Nanobody designs against a nucleotidyltransferase domain-containing protein from Deinococci

Target sequence: MFNLERASEQAREHRVKRLELFGSAARGTPNPGDYDFLVEFEPLPPLEHGRMYLGLLDALEKLCDAKVDLLERTAIQNPYFLSAIEADRKVLYAA

Starting nanobody, numbered sequentially and not by an antibody scheme: QVQLVESGGSLVQPGGSLRLSCAASGRTYGIFHVGWFRQAPGKEREFVAAIDWIDGSTNYADSAKGRFTLSRDNTKNTVYLQMNSLKPDDTAVYYCAASQFGGYGELDFEFGYWGQGTQVTVSS

The two are predicted to dock like this:
């Protein structure tokens, strides 16, 4: 199914500070239709940030062979959402 | 996994006003910007206006400043573009777009989700 080592390699190649899995895939659901990732990038200029985001998204969709929701941690200000996923979050990479 | 549906496009006379709506549905958490682009026949798609979903700040193209106002309804995940003092040059298909990562919030490549477009025609 999902290769943690290759996901960590992609995170490093795309200037990621932290990458986590959450949702049904993190809970161990067999053959999840979607994969949900939470990402934090190194501080980057806007154009480089966009390149890293889009490159990582493409890489993760190829690794998962599925649709990926790649959400940046800094965009999520809703404490209910963060609390709801806390039990599911699985760290895949941390610099 | 975000769907965007535009509405409100119409035929109006020069000097008229029109309000466009963009409703977002699906997995809308994590959106950074929602905004409007437009494409007139024979031209490249161009930025009109966008709102930063996190701090609520707005950014407008020079052609829209002073005439267009972007606002949102947080309870309905809906963004509105109020267009006043419309000119024939504003004739275009208007597209709603959303981005999921931080950026300038005005560059076409930053927006990964797009609506089908709504036609605005301003004719004398």
């Amino acid at each position: 199914m999902f290769n943690l080592e290759r996901a960590s390699e992609q995170a490093r190649e795309h200037r990621v500070k932290r990458l986590e899995l959450f949702g049904s895939a993190a809970r161990g659901t067999p053959n999840p239709g979607d994969y949900d990732f939470l990402v934090e990038f190194e501080p980057l200029p806007p154009l480089e940030h966009g390149r890293m985001y889009l490159g990582l998204l493409d890489a993760l969709e190829k690794l998962c062979d599925a649709k990926v929701d790649l959400l940046e941690r800094t965009a999520i200000q809703n404490p209910y959402f963060l609390s709801a996923i806390e039990a599911d979050r699985k760290v895949l990479y941390a610099a | 996994q975000v769907q965007l549906v535009e509405s409100g496009g119409s035929l109006v006379q020069p000097g008229g006003s029109l309000r466009l709506s963009c409703a977002a549905s699906g997995r809308t958490y994590g959106i950074f910007h929602v905004g409007w682009f437009r494409q007139a026949p024979g031209k490249e798609r161009e930025f009109v206006a966008a709102i930063d979903w996190i701090d609520g700040s707005t950014n407008y193209a020079d052609s829209a400043k002073g005439r267009f106002t972007l606002s949102r309804d947080n309870t309905k995940n809906t963004v509105y573009l109020q267009m006043n003092s419309l000119k024939p040059d504003d004739t275009a298909v208007y597209y709603c777009a959303a981005s999921q990562f931080g950026g300038y919030g005005e560059l076409d490549f930053e927006f990964g989700y797009w609506g089908q477009g709504t036609q605005v025609t301003v004719s004398s």

All structures and binding outcomes here were computed, and none was tested by experiment.

1. When arginine in place of Gln100 and serine in place of Tyr104, both in CDR3, were modeled, the complex was stabilized. The starting nanobody had found no reliable position on the target. Now Arg100 lay against the target's Leu71, on a strand, and Ser104 grazed its Pro46. Either replacement could have been responsible, and both were carried into the parent sequence, the base for the next design.

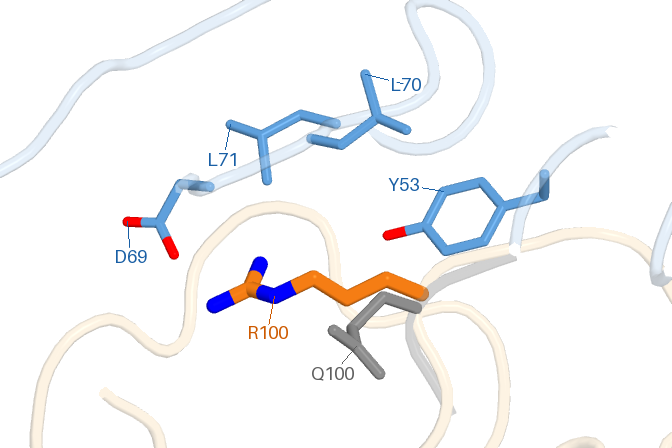
Arginine in place of Gln100 near Tyr53, Asp69 and Leu71, with the old side chain gray, the new one orange and target residues blue. These views use one predicted model apiece and draw its polar contacts as dashes; only those that persist from model to model count as bonds in the text.

2. For the variant with asparagine in place of Tyr29, in CDR1, predicted affinity fell sharply. The tyrosine had rested on the target's Leu71 and Phe81, and without it the nanobody could not be placed with confidence. This parent probably depended on the ring covering that hydrophobic patch, and it kept Tyr29.

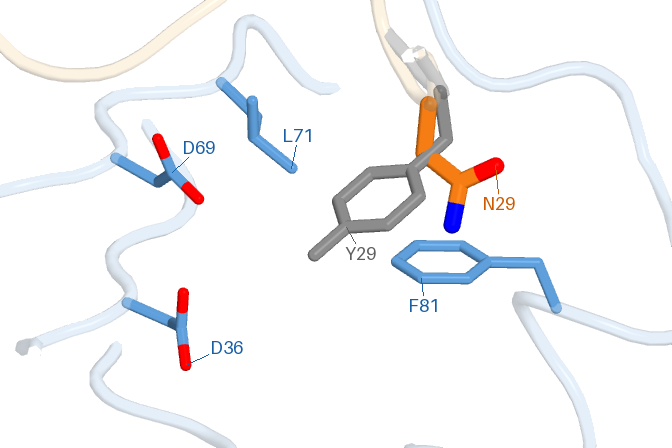
Asparagine in place of Tyr29, overlaid on the parent pose near the target's Leu71 and Phe81.

3. The change was asparagine in place of Tyr29 with valine in place of Ile54, in CDR2, and the predicted hold on the target was much looser. Ile54 had touched the target's Ala75, but the variant had no dependable pose. Asn29 alone had done the same, so this said little about valine. Neither was kept.

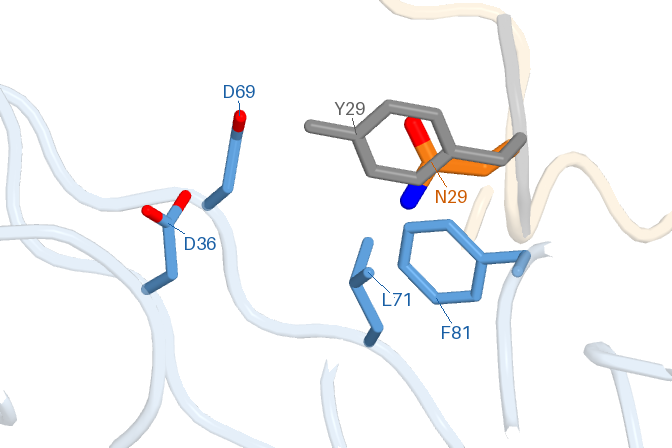
Asparagine in place of Tyr29, overlaid on the parent pose beside the target's Asp36, Asp69, Leu71 and Phe81.

4. With methionine in place of Arg100, predicted binding weakened greatly. Arginine had leaned on the target's Leu71, and methionine left the complex poorly defined. Methionine suits a leucine neighbor well enough, so the loss suggested that arginine's charged tip mattered too. Arg100 stayed.

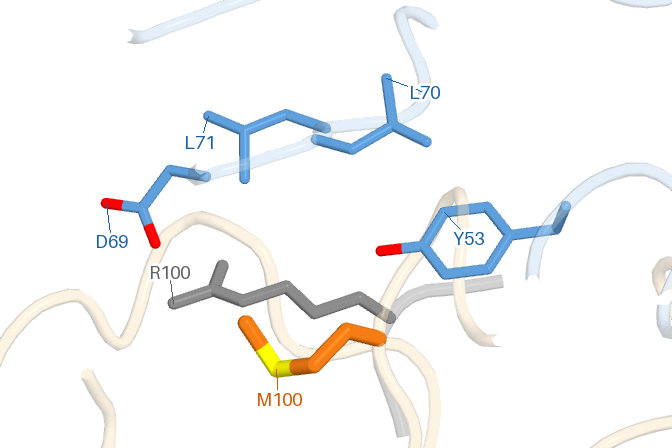
Methionine in place of Arg100, overlaid on the parent pose near the target's Tyr53, Asp69 and Leu71.

5. When serine in place of Phe101 was modeled, the complex was strongly stabilized. The phenylalanine had contacted the target's Gly50, Tyr53, Leu54 and Glu72, whereas serine met only Tyr53. The binder's Phe32 now reached Glu72, and its Gly102 lost a backbone hydrogen bond to His49. Removing the ring may have let the loops settle more comfortably against the target. Ser101 joined the parent sequence.

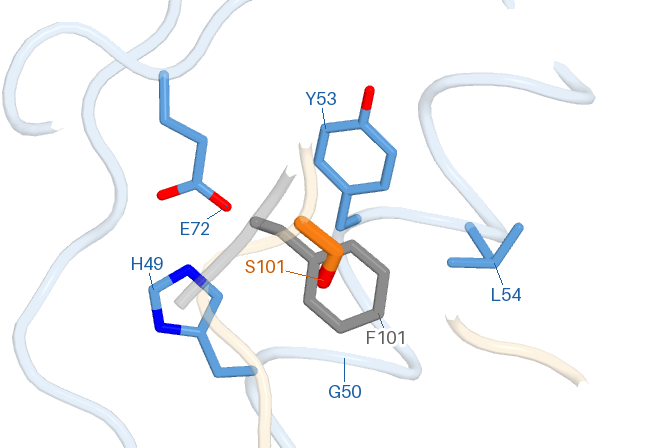
Serine in place of Phe101, with the target's His49, Gly50, Tyr53, Leu54 and Glu72.

6. For the variant with threonine in place of Arg100 and leucine in place of Gly102, predicted affinity dropped steeply. In the parent, Arg100 met the target's Leu71 and the Gly102 backbone hydrogen-bonded to its Glu72. The variant had no trustworthy pose. Both replacements altered residues gripping the same strand, so their effects could not be separated, and both were dropped.

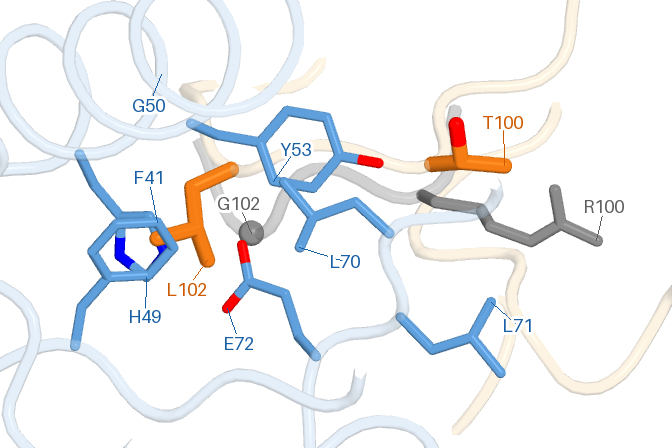
Threonine in place of Arg100 and leucine in place of Gly102, overlaid on the parent pose near the target's Tyr53, Leu71 and Glu72.

7. The change was methionine in place of Ile54 with valine in place of Glu110, and the predicted hold loosened markedly. Ile54 had sat against the target's Ala75, while Glu110, in CDR3, only brushed its Pro46, Gly50 and Leu54. No convincing pose remained, which such modest contacts did not explain. The parent was retained.

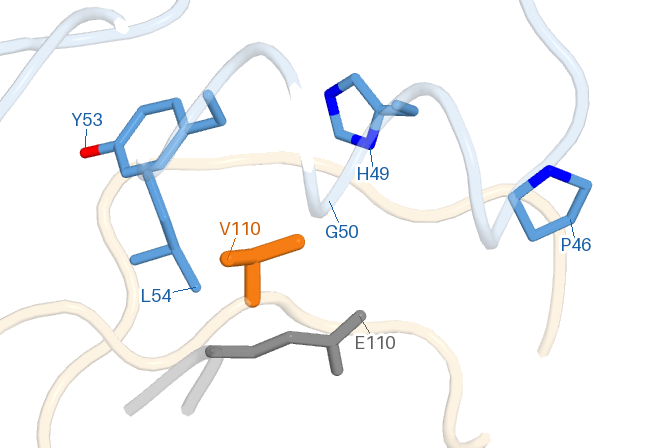
Valine in place of Glu110, with the target's Pro46, Gly50 and Leu54.

8. With proline in place of Gly103, predicted binding was far weaker. The glycine had skimmed Pro46, His49 and Gly50 on a target helix, and the variant's placement was uncertain. Proline adds bulk and restricts the backbone, either of which could have disturbed this close approach. Gly103 stayed.

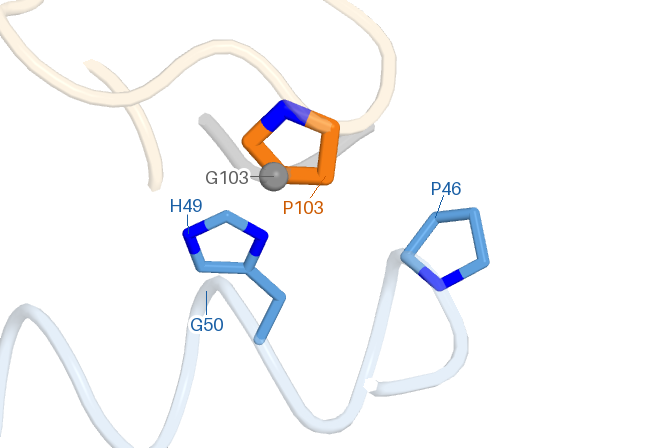
Proline in place of Gly103, with the target's Pro46, His49 and Gly50.

9. When lysine in place of Gly30 and tyrosine in place of Phe109 were modeled, the complex was severely destabilized. Gly30, in CDR1, had lightly touched the target's Ala75 and Ile76, and Phe109, in CDR3, had lain against its Leu47, Arg51 and Leu54. The variant did not dock reliably. Crowding by the lysine or the added hydroxyl might have been the cause, and neither replacement was kept.

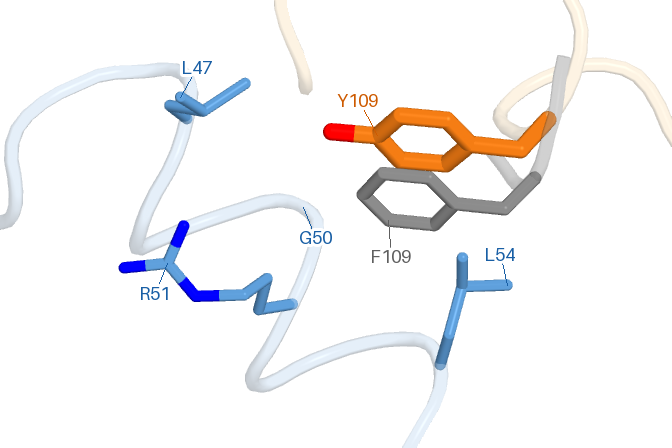
Tyrosine in place of Phe109, with the target's Leu47, Arg51 and Leu54.

10. For the variant with asparagine in place of Asp52 and valine in place of Ile54, predicted affinity rose. The binder's residue 52 had no lasting target contact before or after, and valine met the target's Ala75 as isoleucine had. The contacts therefore did not explain the gain, though removing a negative charge may have helped against a site bearing acidic residues. Both CDR2 replacements entered the parent sequence.

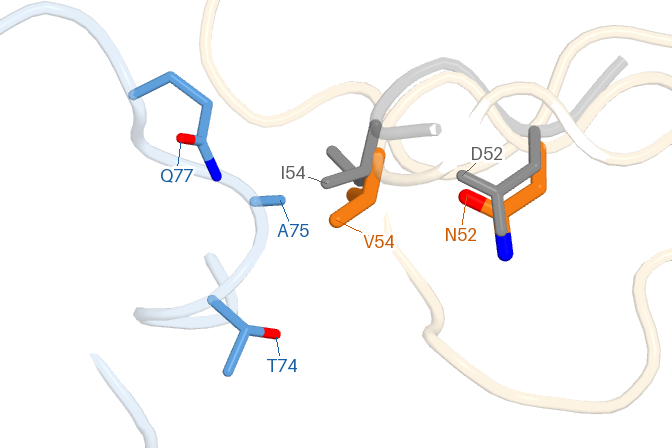
Valine in place of Ile54 and asparagine in place of Asp52, with the target's Thr74, Ala75 and Gln77.

11. The change was leucine in place of Gly102 with asparagine in place of Leu107, and the predicted hold was far looser. Leu102 kept the backbone hydrogen bond to the target's Glu72 and added contacts with His49, Glu72 and Thr74. Asn107, like the leucine before it, grazed the target's Leu47. The binder's Val54 gained Gln77, but its Phe32 lost Glu72, so Leu102 may have displaced a useful neighbor. The parent stood.

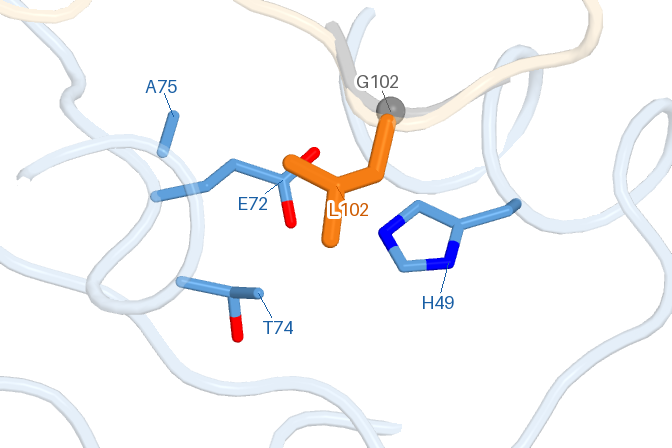
Leucine in place of Gly102, with the target's His49, Glu72 and Thr74.

12. With asparagine in place of Tyr29 and glutamine in place of Phe109, predicted binding improved. Asn29 kept contact with the target's Phe81 but not Leu71, and Gln109 kept its Leu54 but not Arg51. The binder's Arg100 gained contact with Asp69, while its Arg27 lost a salt bridge to Asp34. Asn29 had been very costly earlier, so its effect evidently depended on Gln109 or on the replacements adopted since. Both were carried forward.

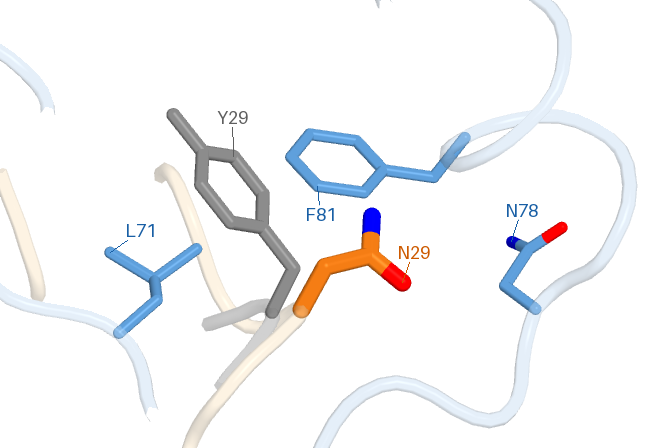
Asparagine in place of Tyr29, with the target's Leu71, Asn78 and Phe81.

13. When tyrosine in place of Ser101 was modeled, the complex was greatly destabilized. Serine had nestled against the target's Tyr53, and tyrosine left no credible pose. Since phenylalanine had also fared much worse than serine, this position seemed to accommodate an aromatic ring poorly. Ser101 stayed.

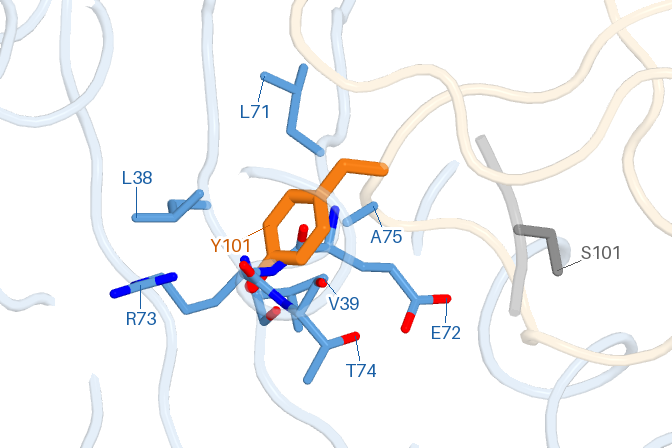
Tyrosine in place of Ser101, overlaid on the parent pose near the target's Leu71, Glu72 and Thr74.

14. For the variant with alanine in place of Ser104 and tyrosine in place of Glu110, predicted affinity fell a long way. The nanobody adopted a different pose. Tyr110 lay across the target's His49, Gly50, Tyr53 and Leu54, where glutamate had only brushed Gly50 and Leu54. Residue 104 moved from the target's Pro46 and Leu47 to light contacts with Glu61 and Lys67 through Asp69. The ring may have drawn the binder into a poorer arrangement, and neither replacement was kept.

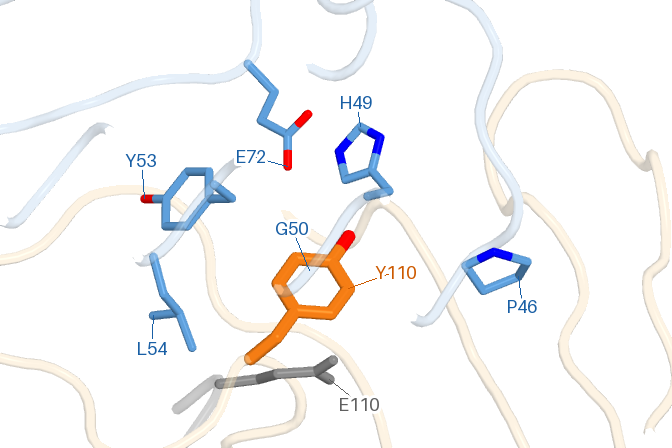
Tyrosine in place of Glu110, with the target's His49, Gly50, Tyr53 and Leu54.

15. The change was tryptophan in place of Arg100 with asparagine in place of Gly102, and the predicted hold slackened greatly. Tryptophan still touched the target's Asp69 and Leu71, but lost arginine's contact with Tyr53 and its salt bridge to Asp69. Asn102 kept the backbone bond to Glu72 and reached His49. The missing charge pair was a plausible cause, though it was not isolated. The parent was unchanged.

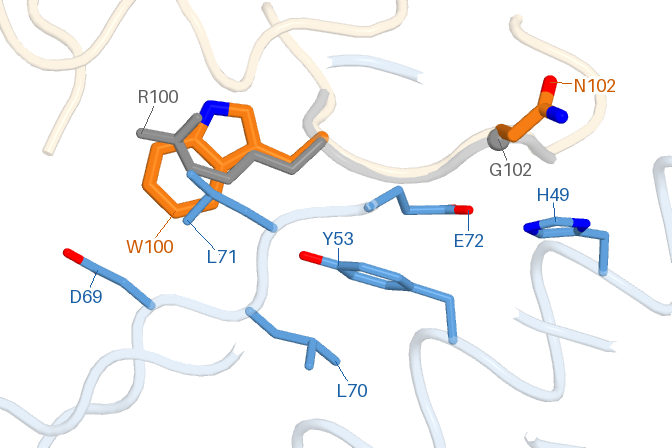
Tryptophan in place of Arg100 and asparagine in place of Gly102, with the target's His49, Tyr53, Asp69, Leu71 and Glu72.

16. With glutamate in place of Gly102 and methionine in place of Gly103, predicted binding weakened sharply. The backbone bond to the target's Glu72 survived, and Met103 pressed against its Gly50 and Leu54. The binder's Phe32 gained Thr74 and its Ser101 hydrogen-bonded to Glu72, but Arg100 lost Tyr53 and Val54 lost a backbone hydrogen bond to Gln77. The added bulk probably shifted the loops, and Glu102 may have been repelled by Glu72. Both glycines stayed.

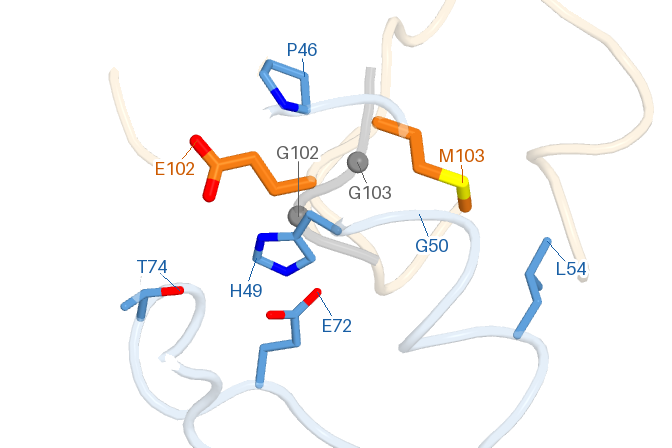
Glutamate in place of Gly102 and methionine in place of Gly103, with the target's His49, Gly50, Leu54 and Glu72.

17. When leucine in place of Gly102 and phenylalanine in place of Ser104 were modeled, the complex was destabilized. Leu102 again met the target's His49, Glu72 and Thr74 with its backbone bond intact, and Phe104 rested on Leu47, which serine had only skimmed. However, the binder's Phe32 lost Glu72, its Arg100 lost Asp69, and its Val54 traded the hydrogen bond to Gln77 for simple packing. The new contacts apparently did not repay those losses, and the parent was retained.

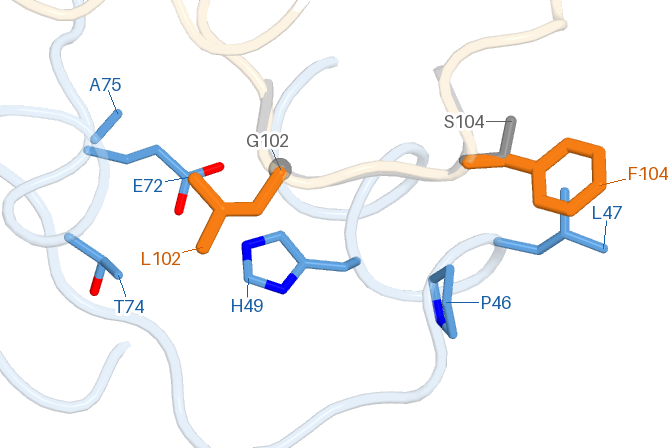
Leucine in place of Gly102 and phenylalanine in place of Ser104, with the target's Leu47, His49, Glu72 and Thr74.

18. For the variant with tyrosine in place of Phe32 and tryptophan in place of Leu107, predicted affinity was much lower. Tyr32, in CDR1, preserved the contacts with the target's Glu72 and Ala75 and added a hydrogen bond to Thr74. Trp107 lost leucine's slight touch on the target's Leu47. These small differences did not account for so large a fall, and neither replacement was adopted.

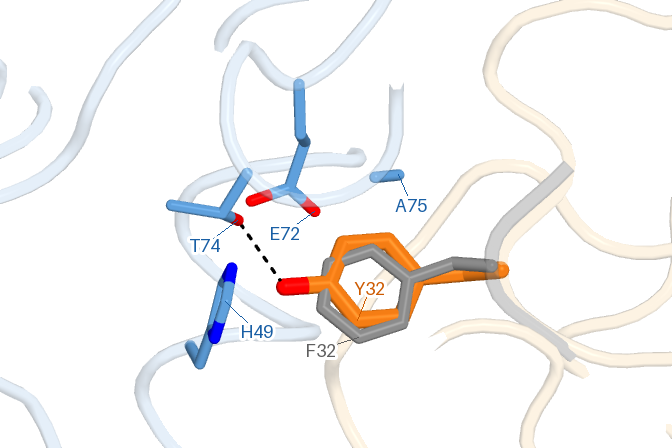
Tyrosine in place of Phe32, with the target's Glu72, Thr74 and Ala75.

19. The change was leucine in place of Phe32 with phenylalanine in place of Gly102, and the predicted hold was far looser. Phe32 had covered the target's Glu72 and Ala75, and the Gly102 backbone had bonded to Glu72. The variant had no well-defined pose, perhaps because both residues meeting Glu72 were altered at once. Both replacements were discarded.

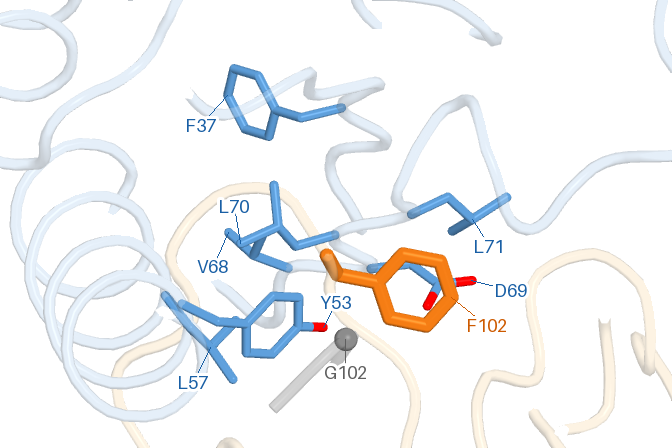
Phenylalanine in place of Gly102, overlaid on the parent pose near the target's Tyr53, Asp69 and Leu71.

The best sequence overall was design 12, carrying Asn29, Asn52, Val54, Arg100, Ser101, Ser104 and Gln109. It had a confidently modeled interface and was predicted to bind far better than the starting nanobody.

Final sequence: QVQLVESGGSLVQPGGSLRLSCAASGRTNGIFHVGWFRQAPGKEREFVAAINWVDGSTNYADSAKGRFTLSRDNTKNTVYLQMNSLKPDDTAVYYCAASRSGGSGELDQEFGYWGQGTQVTVSS

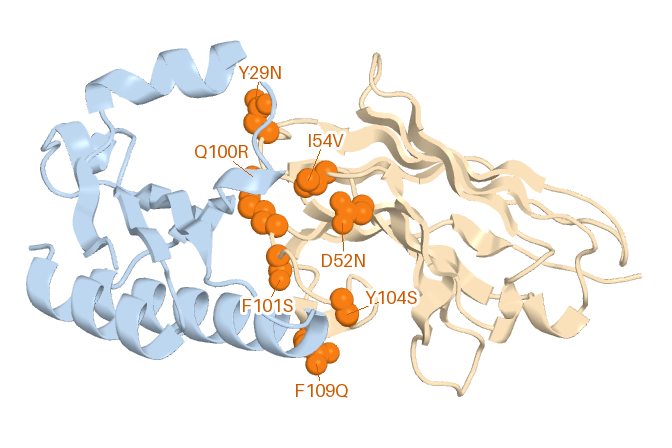
The whole final complex, with the target pale blue, the binder pale orange and the side chains that differ from the start as orange spheres.

Against this target, the predictions favored positive charge facing the acidic strand residues. The binder's Arg27 formed salt bridges with Asp36 and Asp69, and Arg100 paired with Asp69 while lying along Tyr53 and Leu71. They also favored small residues next in CDR3: serine at 101 against the target's Tyr53, glycine at 102 with its backbone bonded to Glu72, and glycine at 103 beside the helix.

Around that core, the favored design placed the Phe32 ring on the target's Glu72 and Ala75, and a compact Val54 on Ala75 with a backbone hydrogen bond to Gln77. Asn29 against Phe81 and Gln109 against the target's Leu54 completed the interface, although they helped only as a pair tried in an already improved parent.

The predictions argued against giving up Arg100, putting an aromatic ring at 101 or proline at 103. Every design with a larger residue at 102 also fared worse, though each carried a second replacement. Bulk added merely to gain contacts was best avoided, since it often came with the loss of contacts elsewhere.